Side-chain substitutions in an antibody Fv modelled against a bacterial SnoaL-like protein

The starting design was an antibody Fv that sat across a helical face of a bacterial SnoaL-like domain-containing protein and reached onto a neighbouring loop. All structures were computer models, so every effect on binding described here is a prediction rather than a measurement.

Target sequence: MTKQEMDATAEAYFTAVCAGDAEQLRALFADDVRWRIPKGAIEPYGGVHQGAEKIVGMMLGAVGESFVAGSQRFHVRTTLIGDDVVCKETEMTATAPDGRAYRNDYTFFFAFRGGSISEIREHVDTRYAAEFFG

Starting Fv: VH: QVQLQQSGAELMKPGASVKISCKATGYNFTYSFMEWVKQRPGHGLEWIGEIFPGAGDTNYNEKFKGKATFTADTSSNTAYMQLSSLTSEDSAVYYCARVKLLIFALIWYWGQGTSVTVSS VL: DIKMTQSPSSMYASLGERVTITCKASQDIGKGLSWFQQKPGKSPKTLIYRASKLLDGVPSRFSGSGSGQDYSLTISSLEYEDMGIYYCLQDSLDSSTFGSGTKLEIK

Folding the sequences together gives this model.
């Protein structure tokens, strides 16, 4: 993949998540994609998950339960593009169902294989998130 | 609000099969895990396994592989568990439960239970 | 697989008494622990998630604490309606393990 194609695929990830579009999100992933969440997250949620259909459902389920539909935005601060990885430093904003504003730092590393995302490494302020969701 | 309505009590003979339904309302059925739990008198709660209805992925407790089979019908928002080759050990109340996945929490919402009695 | 050791298996307590039920995990579970109450003849009801978070509608006399491998549920002042069986659960998307339960009876 070219660096332009990798960057466009990483941006398409944010578009698909924000739209809640399972088919668009699934199309970006290798079948055996991995999703790595910080070890500071709780054990049932944190760690490494594998499998495109499972990960799509987990991502969109968690977002759908946590935020008002259509309220989620990723504001990219920094993009770094390597040979087979893209890093996106972002602030994510959303509205919770009770009307509170969620604003947190999310940094993503997207690894690529064969034209698809093969791994998502997600870094997030887990303390802020834990306090916000109670 | 989340509601899980399970099918009614079953009286079964040894060697038969039974299929328990769990109809879900009040949340996106295809984006949440559905858990299945067994409760025998004096034996507490025992996790059977789970299904992810959106993808059909299943994960079984090793103890129940070959005994329990999960399916889901996304058009009717209904999960199913089939128990095969019934014995008296399968006499129990069976629960479905929906897991609400928050970013840092899992919250369980329970069905009312289905009693299965296997008599000789 | 994770083993959950819940104690005591049963107990008797008086109205107004402080009650504590414990669960120990065989490894660090990172506060991935829930507490359920099952009243006689009823399905389980979630009390607490993420070790210490009280579900909406659960009386404030219930509290949870712990981290790592050691967790507890406390009822600050026992009421008659608190009689039942209490379970802990190590909750995971890939596997889950219940404690053996604690039957709480009022003397």

Antibody residues are labelled HC (heavy chain) or LC (light chain) and numbered sequentially along each chain; unlabelled residues belong to the target. HC Tyr31, HC Phe33, HC Phe52 and HC Ala55, in CDR-H1 and CDR-H2, lay along the helical stretch from Glu53 to Gly61. In CDR-H3, HC Arg98 and HC Lys100 formed salt bridges with Glu65, while a run of hydrophobic residues met Pro44, Met58, Phe67, Ala129 and Phe133. The light chain touched Ile42, Met58 and the C-terminal Gly134. Each candidate was made from the current lead, initially this design, and compared with it.

The first candidate, HC Ala105→Leu, reduced predicted binding. The alanine, in CDR-H3, had only grazed Ile42, and the leucine variant gave no reliable bound model. A larger hydrophobic group can fill a gap beside an isoleucine, but there may have been too little room here. The starting design was retained.

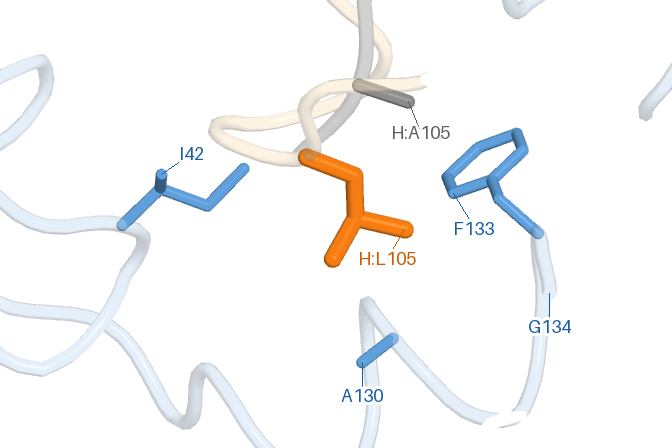
HC Ala105→Leu near Ile42, Ala130 and Phe133, with the old side chain in gray, the new one in orange and target residues in blue. Only one of the repeated predictions is pictured each time, with dashes for its possible hydrogen bonds; the description keeps to bonds found in a majority of the models.

HC Leu102→Lys also brought a predicted loss and was discarded. This CDR-H3 leucine had rested against Glu65, so a positive charge might seem a natural partner. The lysine variant could not be placed with confidence, however, and proximity to an acid was evidently not enough to favor it.

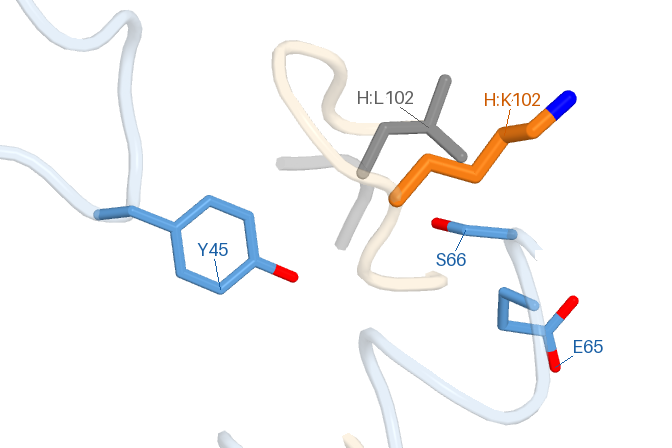
HC Leu102→Lys beside Tyr45, Glu65 and Ser66.

With HC Ala55→Arg, predicted binding was reduced, leaving the current lead in place. The CDR-H2 alanine had lain against Glu53, and no dependable pose emerged with arginine. A long, positive side chain may have been hard to fit so close to the helix, particularly with Lys54 next to the glutamate.

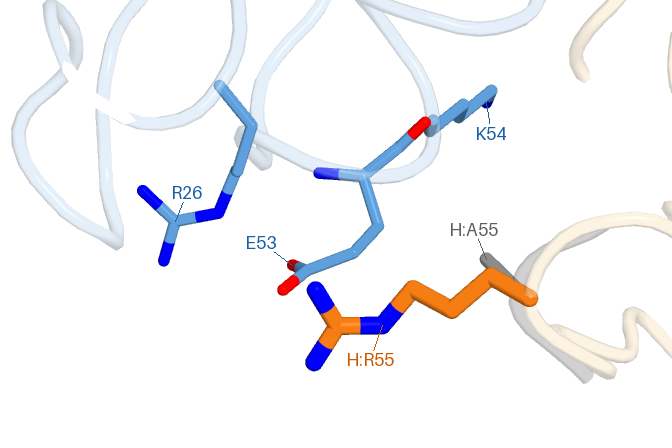
HC Ala55→Arg near Arg26, Glu53 and Lys54, with the variant overlaid on the earlier design's pose.

LC Gly30→Leu produced a large predicted gain. The glycine, in CDR-L1, had made only marginal contact with Glu43, whereas the leucine packed against Gly40 in the same target loop. Glycine leaves its backbone exposed, offering a surface on which a nonpolar side chain can rest. Contacts also appeared in the heavy chain, where HC Phe52 reached Met58, and HC Ala55 and HC Asp57 met Lys54. The benefit may therefore have come partly from a better seating of the whole Fv. This candidate became the current lead.

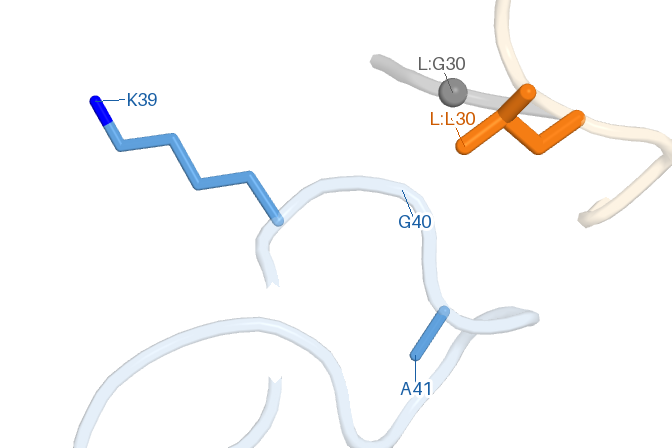
LC Gly30→Leu beside Lys39, Gly40 and Ala41.

Predicted binding was sharply reduced by HC Tyr31→Val, which was not kept. In the current lead, this CDR-H1 tyrosine covered Gly57, Leu60 and Gly61; with valine, the binding mode became uncertain. The glycines leave a flat patch on the helix that suits an aromatic ring, and a short, branched side chain probably could not span it.

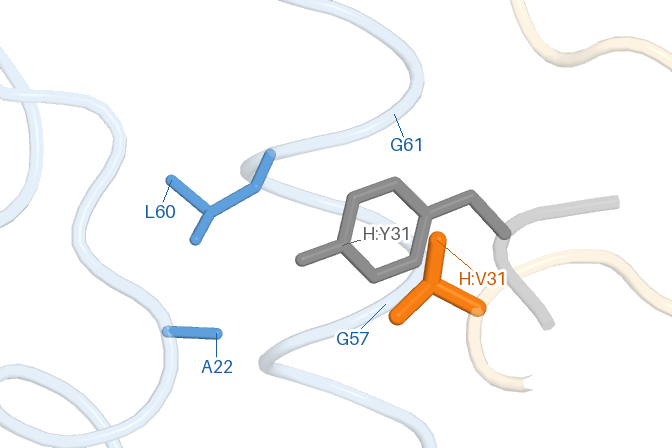
HC Tyr31→Val with Ala22, Gly57, Leu60 and Gly61.

The next candidate combined HC Phe104→Leu with the reversion LC Leu30→Gly and suffered a large predicted loss. The CDR-H3 phenylalanine had packed on Ile42, Ala129 and Phe133, and the leucine kept a similar set of partners, exchanging Ala129 for Ala130. The reversion gave up the contact with Gly40. Further away, HC Tyr31 lost Leu60 and Gly61, and HC Phe52 lost Met58. Undoing the earlier gain could account for much of this result, so leucine at HC 104 could not be judged separately. Neither substitution was carried forward.

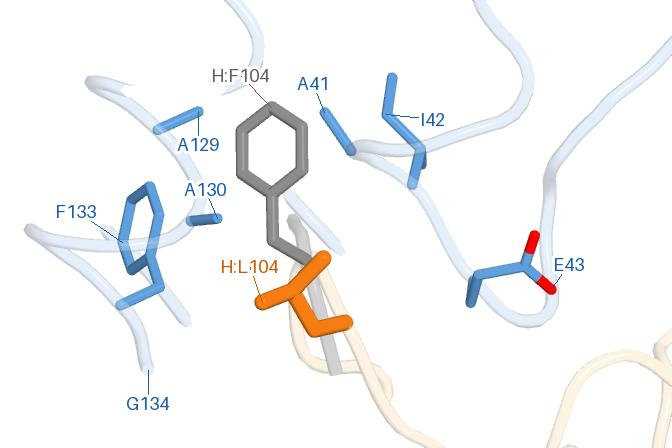
HC Phe104→Leu among Ile42, Ala129, Ala130 and Phe133.

Pairing HC Phe104→Met with LC Gly32→Thr improved predicted binding. Methionine retained Ile42, Ala129 and Phe133 and added Ala130, as might be expected of a flexible, nonpolar chain adapting to an uneven surface. In CDR-L1, threonine packed against Glu43, which the glycine had scarcely reached. Either substitution could have supplied the gain, and both entered the current lead.

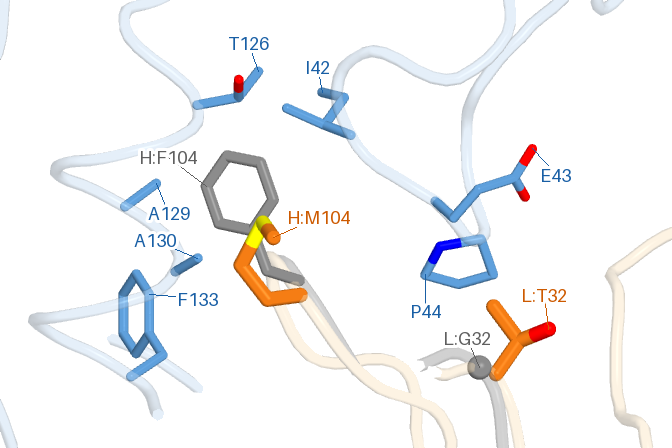
HC Phe104→Met and LC Gly32→Thr with Ile42, Glu43, Ala129, Ala130 and Phe133.

A large predicted loss followed when HC Met104→Arg was combined with LC Leu30→Gly. The methionine had occupied the hydrophobic patch around Ile42 and Phe133, and the leucine had touched Gly40 and Glu43. Without them, no trustworthy complex was obtained. Placing a charge among nonpolar residues was a plausible cause, although the reversion may have contributed. The current lead stood.

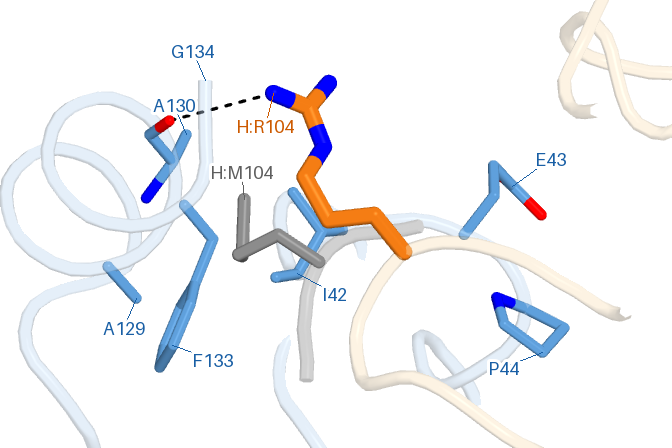
HC Met104→Arg near Ile42, Ala129, Ala130 and Phe133.

HC Leu102→Arg gave a predicted gain and was adopted. Like the leucine, the arginine packed on Glu65 and made a backbone hydrogen bond to Tyr45; the neighbouring HC Ile103 lost its contact with Ala62. These contacts did not explain the improvement, and no new salt bridge was seen. Arginine might complement the nearby acid while preserving packing along its stem, but charge alone was an inadequate explanation because lysine had fared poorly. The broader guanidinium group, or the substitutions acquired since the lysine was tried, may have made the difference.

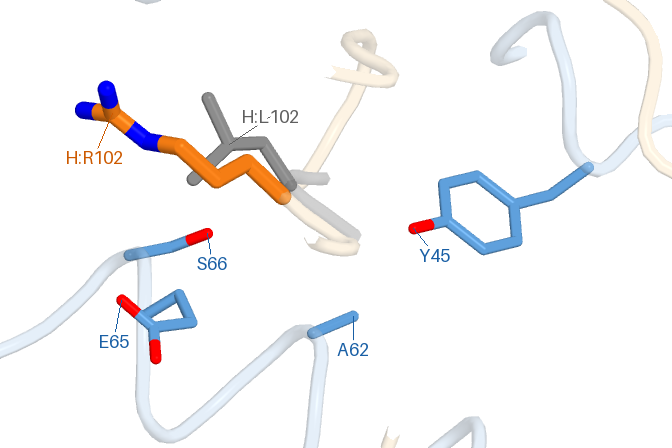
HC Leu102→Arg beside Tyr45, Ala62, Glu65 and Ser66.

LC Leu55→Glu left predicted binding essentially unchanged. Neither side chain at this CDR-L2 position made a persistent contact with the target, which probably explains why a new charge mattered so little. The leucine was retained.

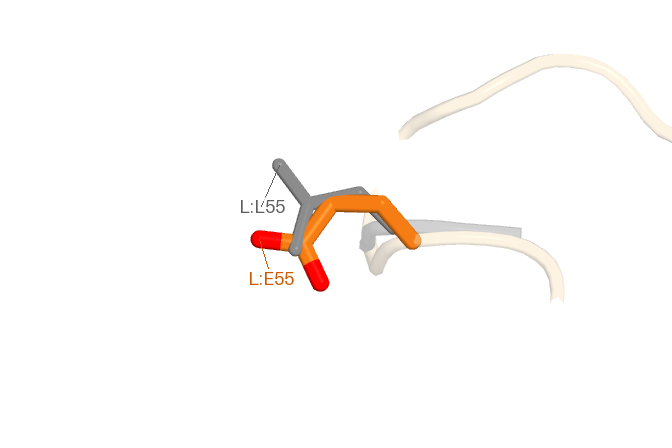
LC Leu55→Glu, with no target residue close enough to be drawn.

For HC Asn28→Ile together with LC Leu30→Gly, predicted binding was likewise about the same. HC 28, in CDR-H1, had no stable partner on the target before or after, while the reversion reduced the packing on Glu43 to a glancing touch. This was notable given the large predicted gain when that leucine was introduced. The interface may have come to depend less on it after the intervening substitutions, although compensation by the isoleucine could not be excluded. The current lead kept HC Asn28 and LC Leu30.

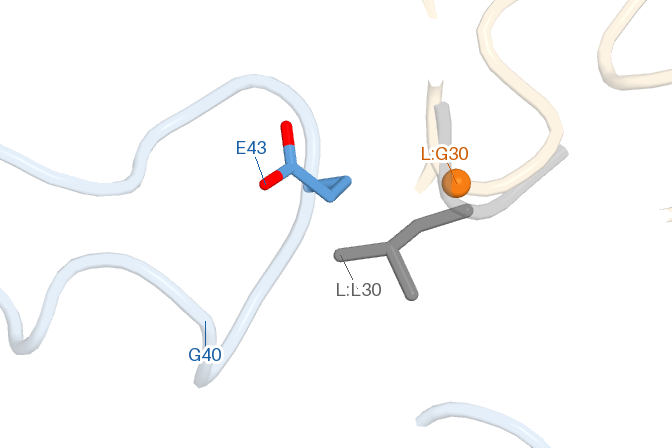
LC Leu30→Gly beside Gly40 and Glu43.

HC Phe52→Leu greatly reduced predicted binding and was set aside. The CDR-H2 ring had spanned Lys54, Gly57 and Met58, whereas leucine reached only Glu53 and Lys54. HC Tyr31 was displaced as well, leaving Gly57, Leu60 and Gly61 to pack on Ala22 and Glu53 and form a hydrogen bond with Glu23. These new contacts did not make up for the loss. The phenylalanine thus appeared both to cover the helix and to help hold the neighbouring loop in register.

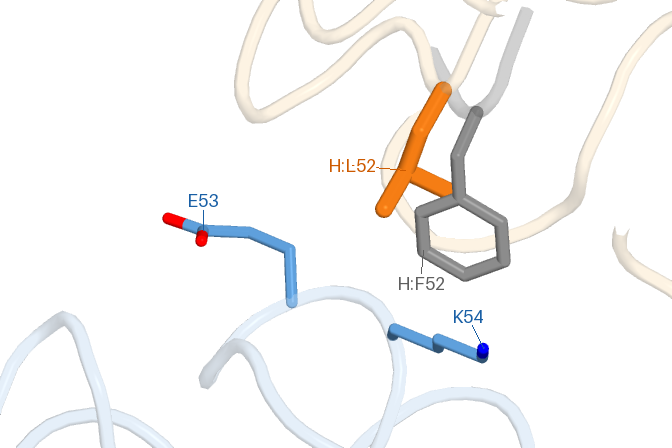
HC Phe52→Leu near Glu53 and Lys54, with the old binder overlaid on the new pose.

The combination of HC Ala55→Leu and LC Lys53→Thr led to a large predicted loss, and the current lead was kept. The alanine had fitted against Glu53 and Lys54, while the CDR-L2 lysine by then only brushed Phe133. The variant had no well-defined pose, and the two effects could not be separated. Taken with the earlier arginine result, however, it was consistent with limited space at HC 55.

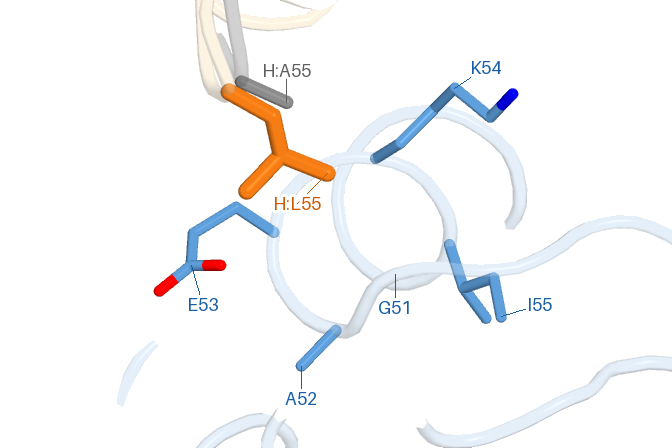
HC Ala55→Leu near Ala52, Glu53 and Lys54, with the variant overlaid on the earlier design's pose.

After HC Arg102→His, predicted binding fell steeply. The arginine's packing on Glu65 and backbone hydrogen bond to Tyr45 gave way to an uncertain binding mode. Histidine is shorter, more rigid and mostly neutral, and its ring may have suited this site less well than either arginine or the original leucine. Arginine stayed.

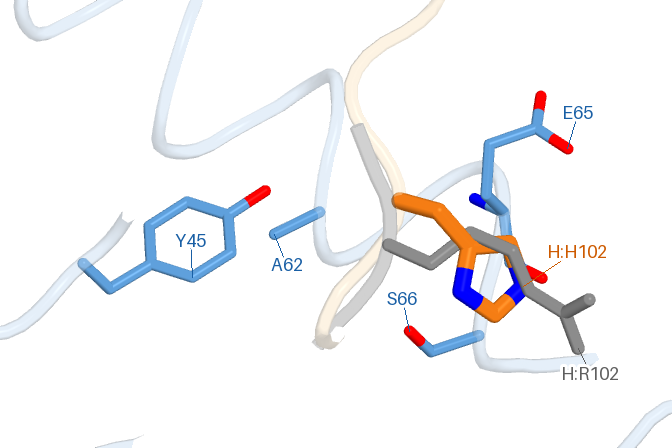
HC Arg102→His beside Tyr45, Ala62, Glu65 and Ser66.

HC Ile103→Trp caused a large predicted loss and was not adopted. The CDR-H3 isoleucine had nestled against Ser66, Phe67 and Phe133, with a backbone hydrogen bond to Ser66. Although an indole could in principle pack well with phenylalanines, the modelling found no convincing placement for this variant. The site was probably too confined for so large a ring system.

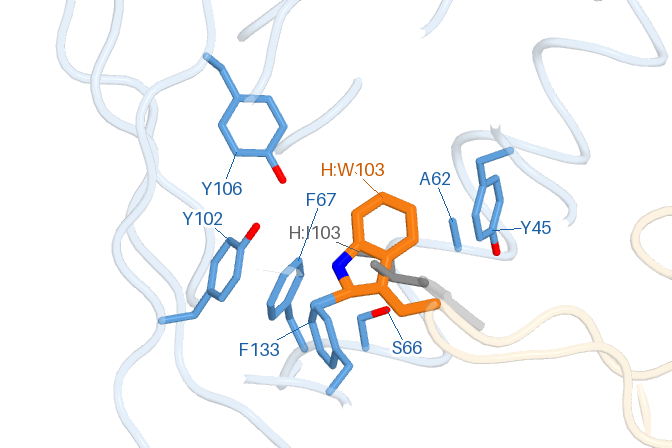
HC Ile103→Trp among Tyr45, Ser66, Phe67 and Phe133.

Introducing HC Leu101→Met with HC Met104→Phe markedly reduced predicted binding. The leucine had packed on Met58 and Ala62, and the methionine on Ile42, Ala129 and Ala130; the variant could not be reliably positioned. Phenylalanine had been accommodated at HC 104 in earlier leads, which cast some suspicion on the loss of the branched leucine. Its surroundings had since changed, though, and neither substitution could be blamed alone. Both were dropped.

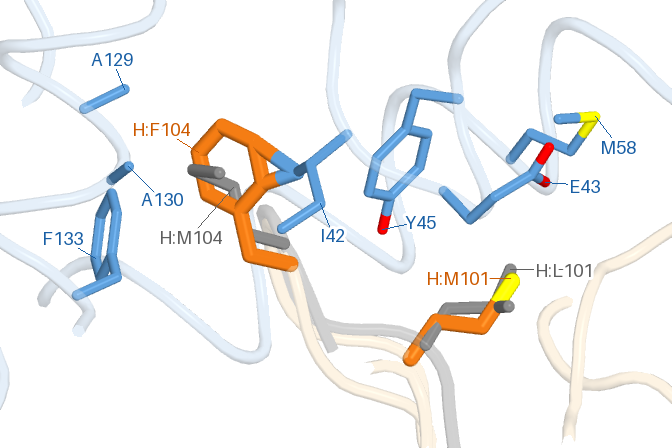
HC Met104→Phe and HC Leu101→Met with Ile42, Met58, Ala129, Ala130 and Phe133.

HC Met104→Tyr resulted in a large predicted loss, so methionine remained. Tyrosine kept Ile42 and Ala130 and touched Phe133 in place of Ala129, while LC Thr32 regained packing on Glu43. So modest a rearrangement did not readily explain the size of the loss. Since phenylalanine had once been tolerated, the polar hydroxyl or the extra length may have been at fault, or a rigid ring may no longer have fitted the altered interface.

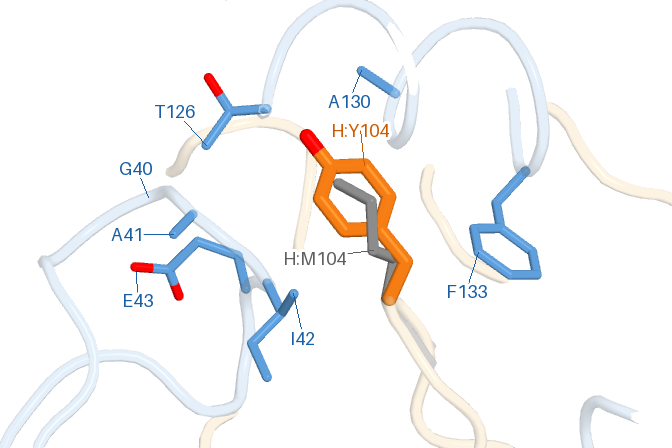
HC Met104→Tyr near Ile42, Glu43, Ala130 and Phe133.

The best design overall carried HC Leu102→Arg, HC Phe104→Met, LC Gly30→Leu and LC Gly32→Thr. Its interface was modelled with confidence, and its predicted binding was greatly improved over the starting design.

Final Fv: VH: QVQLQQSGAELMKPGASVKISCKATGYNFTYSFMEWVKQRPGHGLEWIGEIFPGAGDTNYNEKFKGKATFTADTSSNTAYMQLSSLTSEDSAVYYCARVKLRIMALIWYWGQGTSVTVSS VL: DIKMTQSPSSMYASLGERVTITCKASQDILKTLSWFQQKPGKSPKTLIYRASKLLDGVPSRFSGSGSGQDYSLTISSLEYEDMGIYYCLQDSLDSSTFGSGTKLEIK

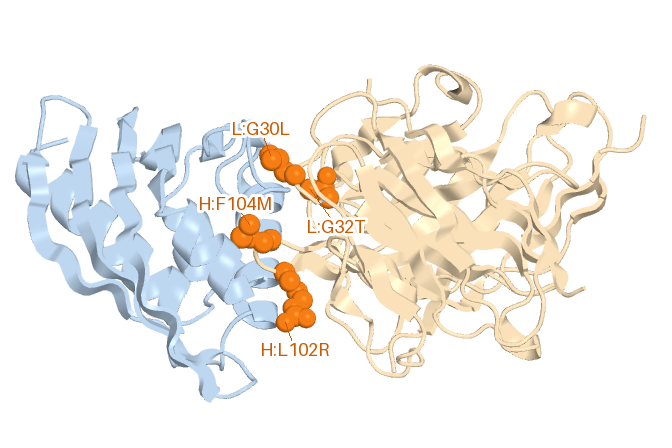
The final complex, with the target in pale blue, the binder in pale orange and side chains that differ from the start as orange spheres.

Taken together, the predictions favored aromatic rings at HC 31 and HC 52 to cover the helix around Gly57, Met58 and Gly61, with a small residue at HC 55 beside Glu53 and Lys54. In CDR-H3, they favored the hydrophobic HC Leu101 against Met58 and Ala62, a compact HC Ile103 against Phe67 and Phe133, and a flexible, nonpolar methionine at HC 104 between Ile42 and Ala130, although the evidence for HC 101 came only from a paired substitution. Arginine was preferred at HC 102, beside Glu65. The salt bridges from HC Arg98 and HC Lys100 to Glu65, and from HC Asp57 to Lys54, were present in the final model but never tested. Modest side chains in CDR-L1 suited the loop from Gly40 to Glu43, though LC Leu30 appeared less important in the later background.

The predictions argued against shrinking the two aromatics, enlarging HC 55, HC 103 or HC 105, placing charged or polar groups at HC 104, and assuming that any basic residue would serve near Glu65. Substitutions outside the contact surface offered no evident predicted gain.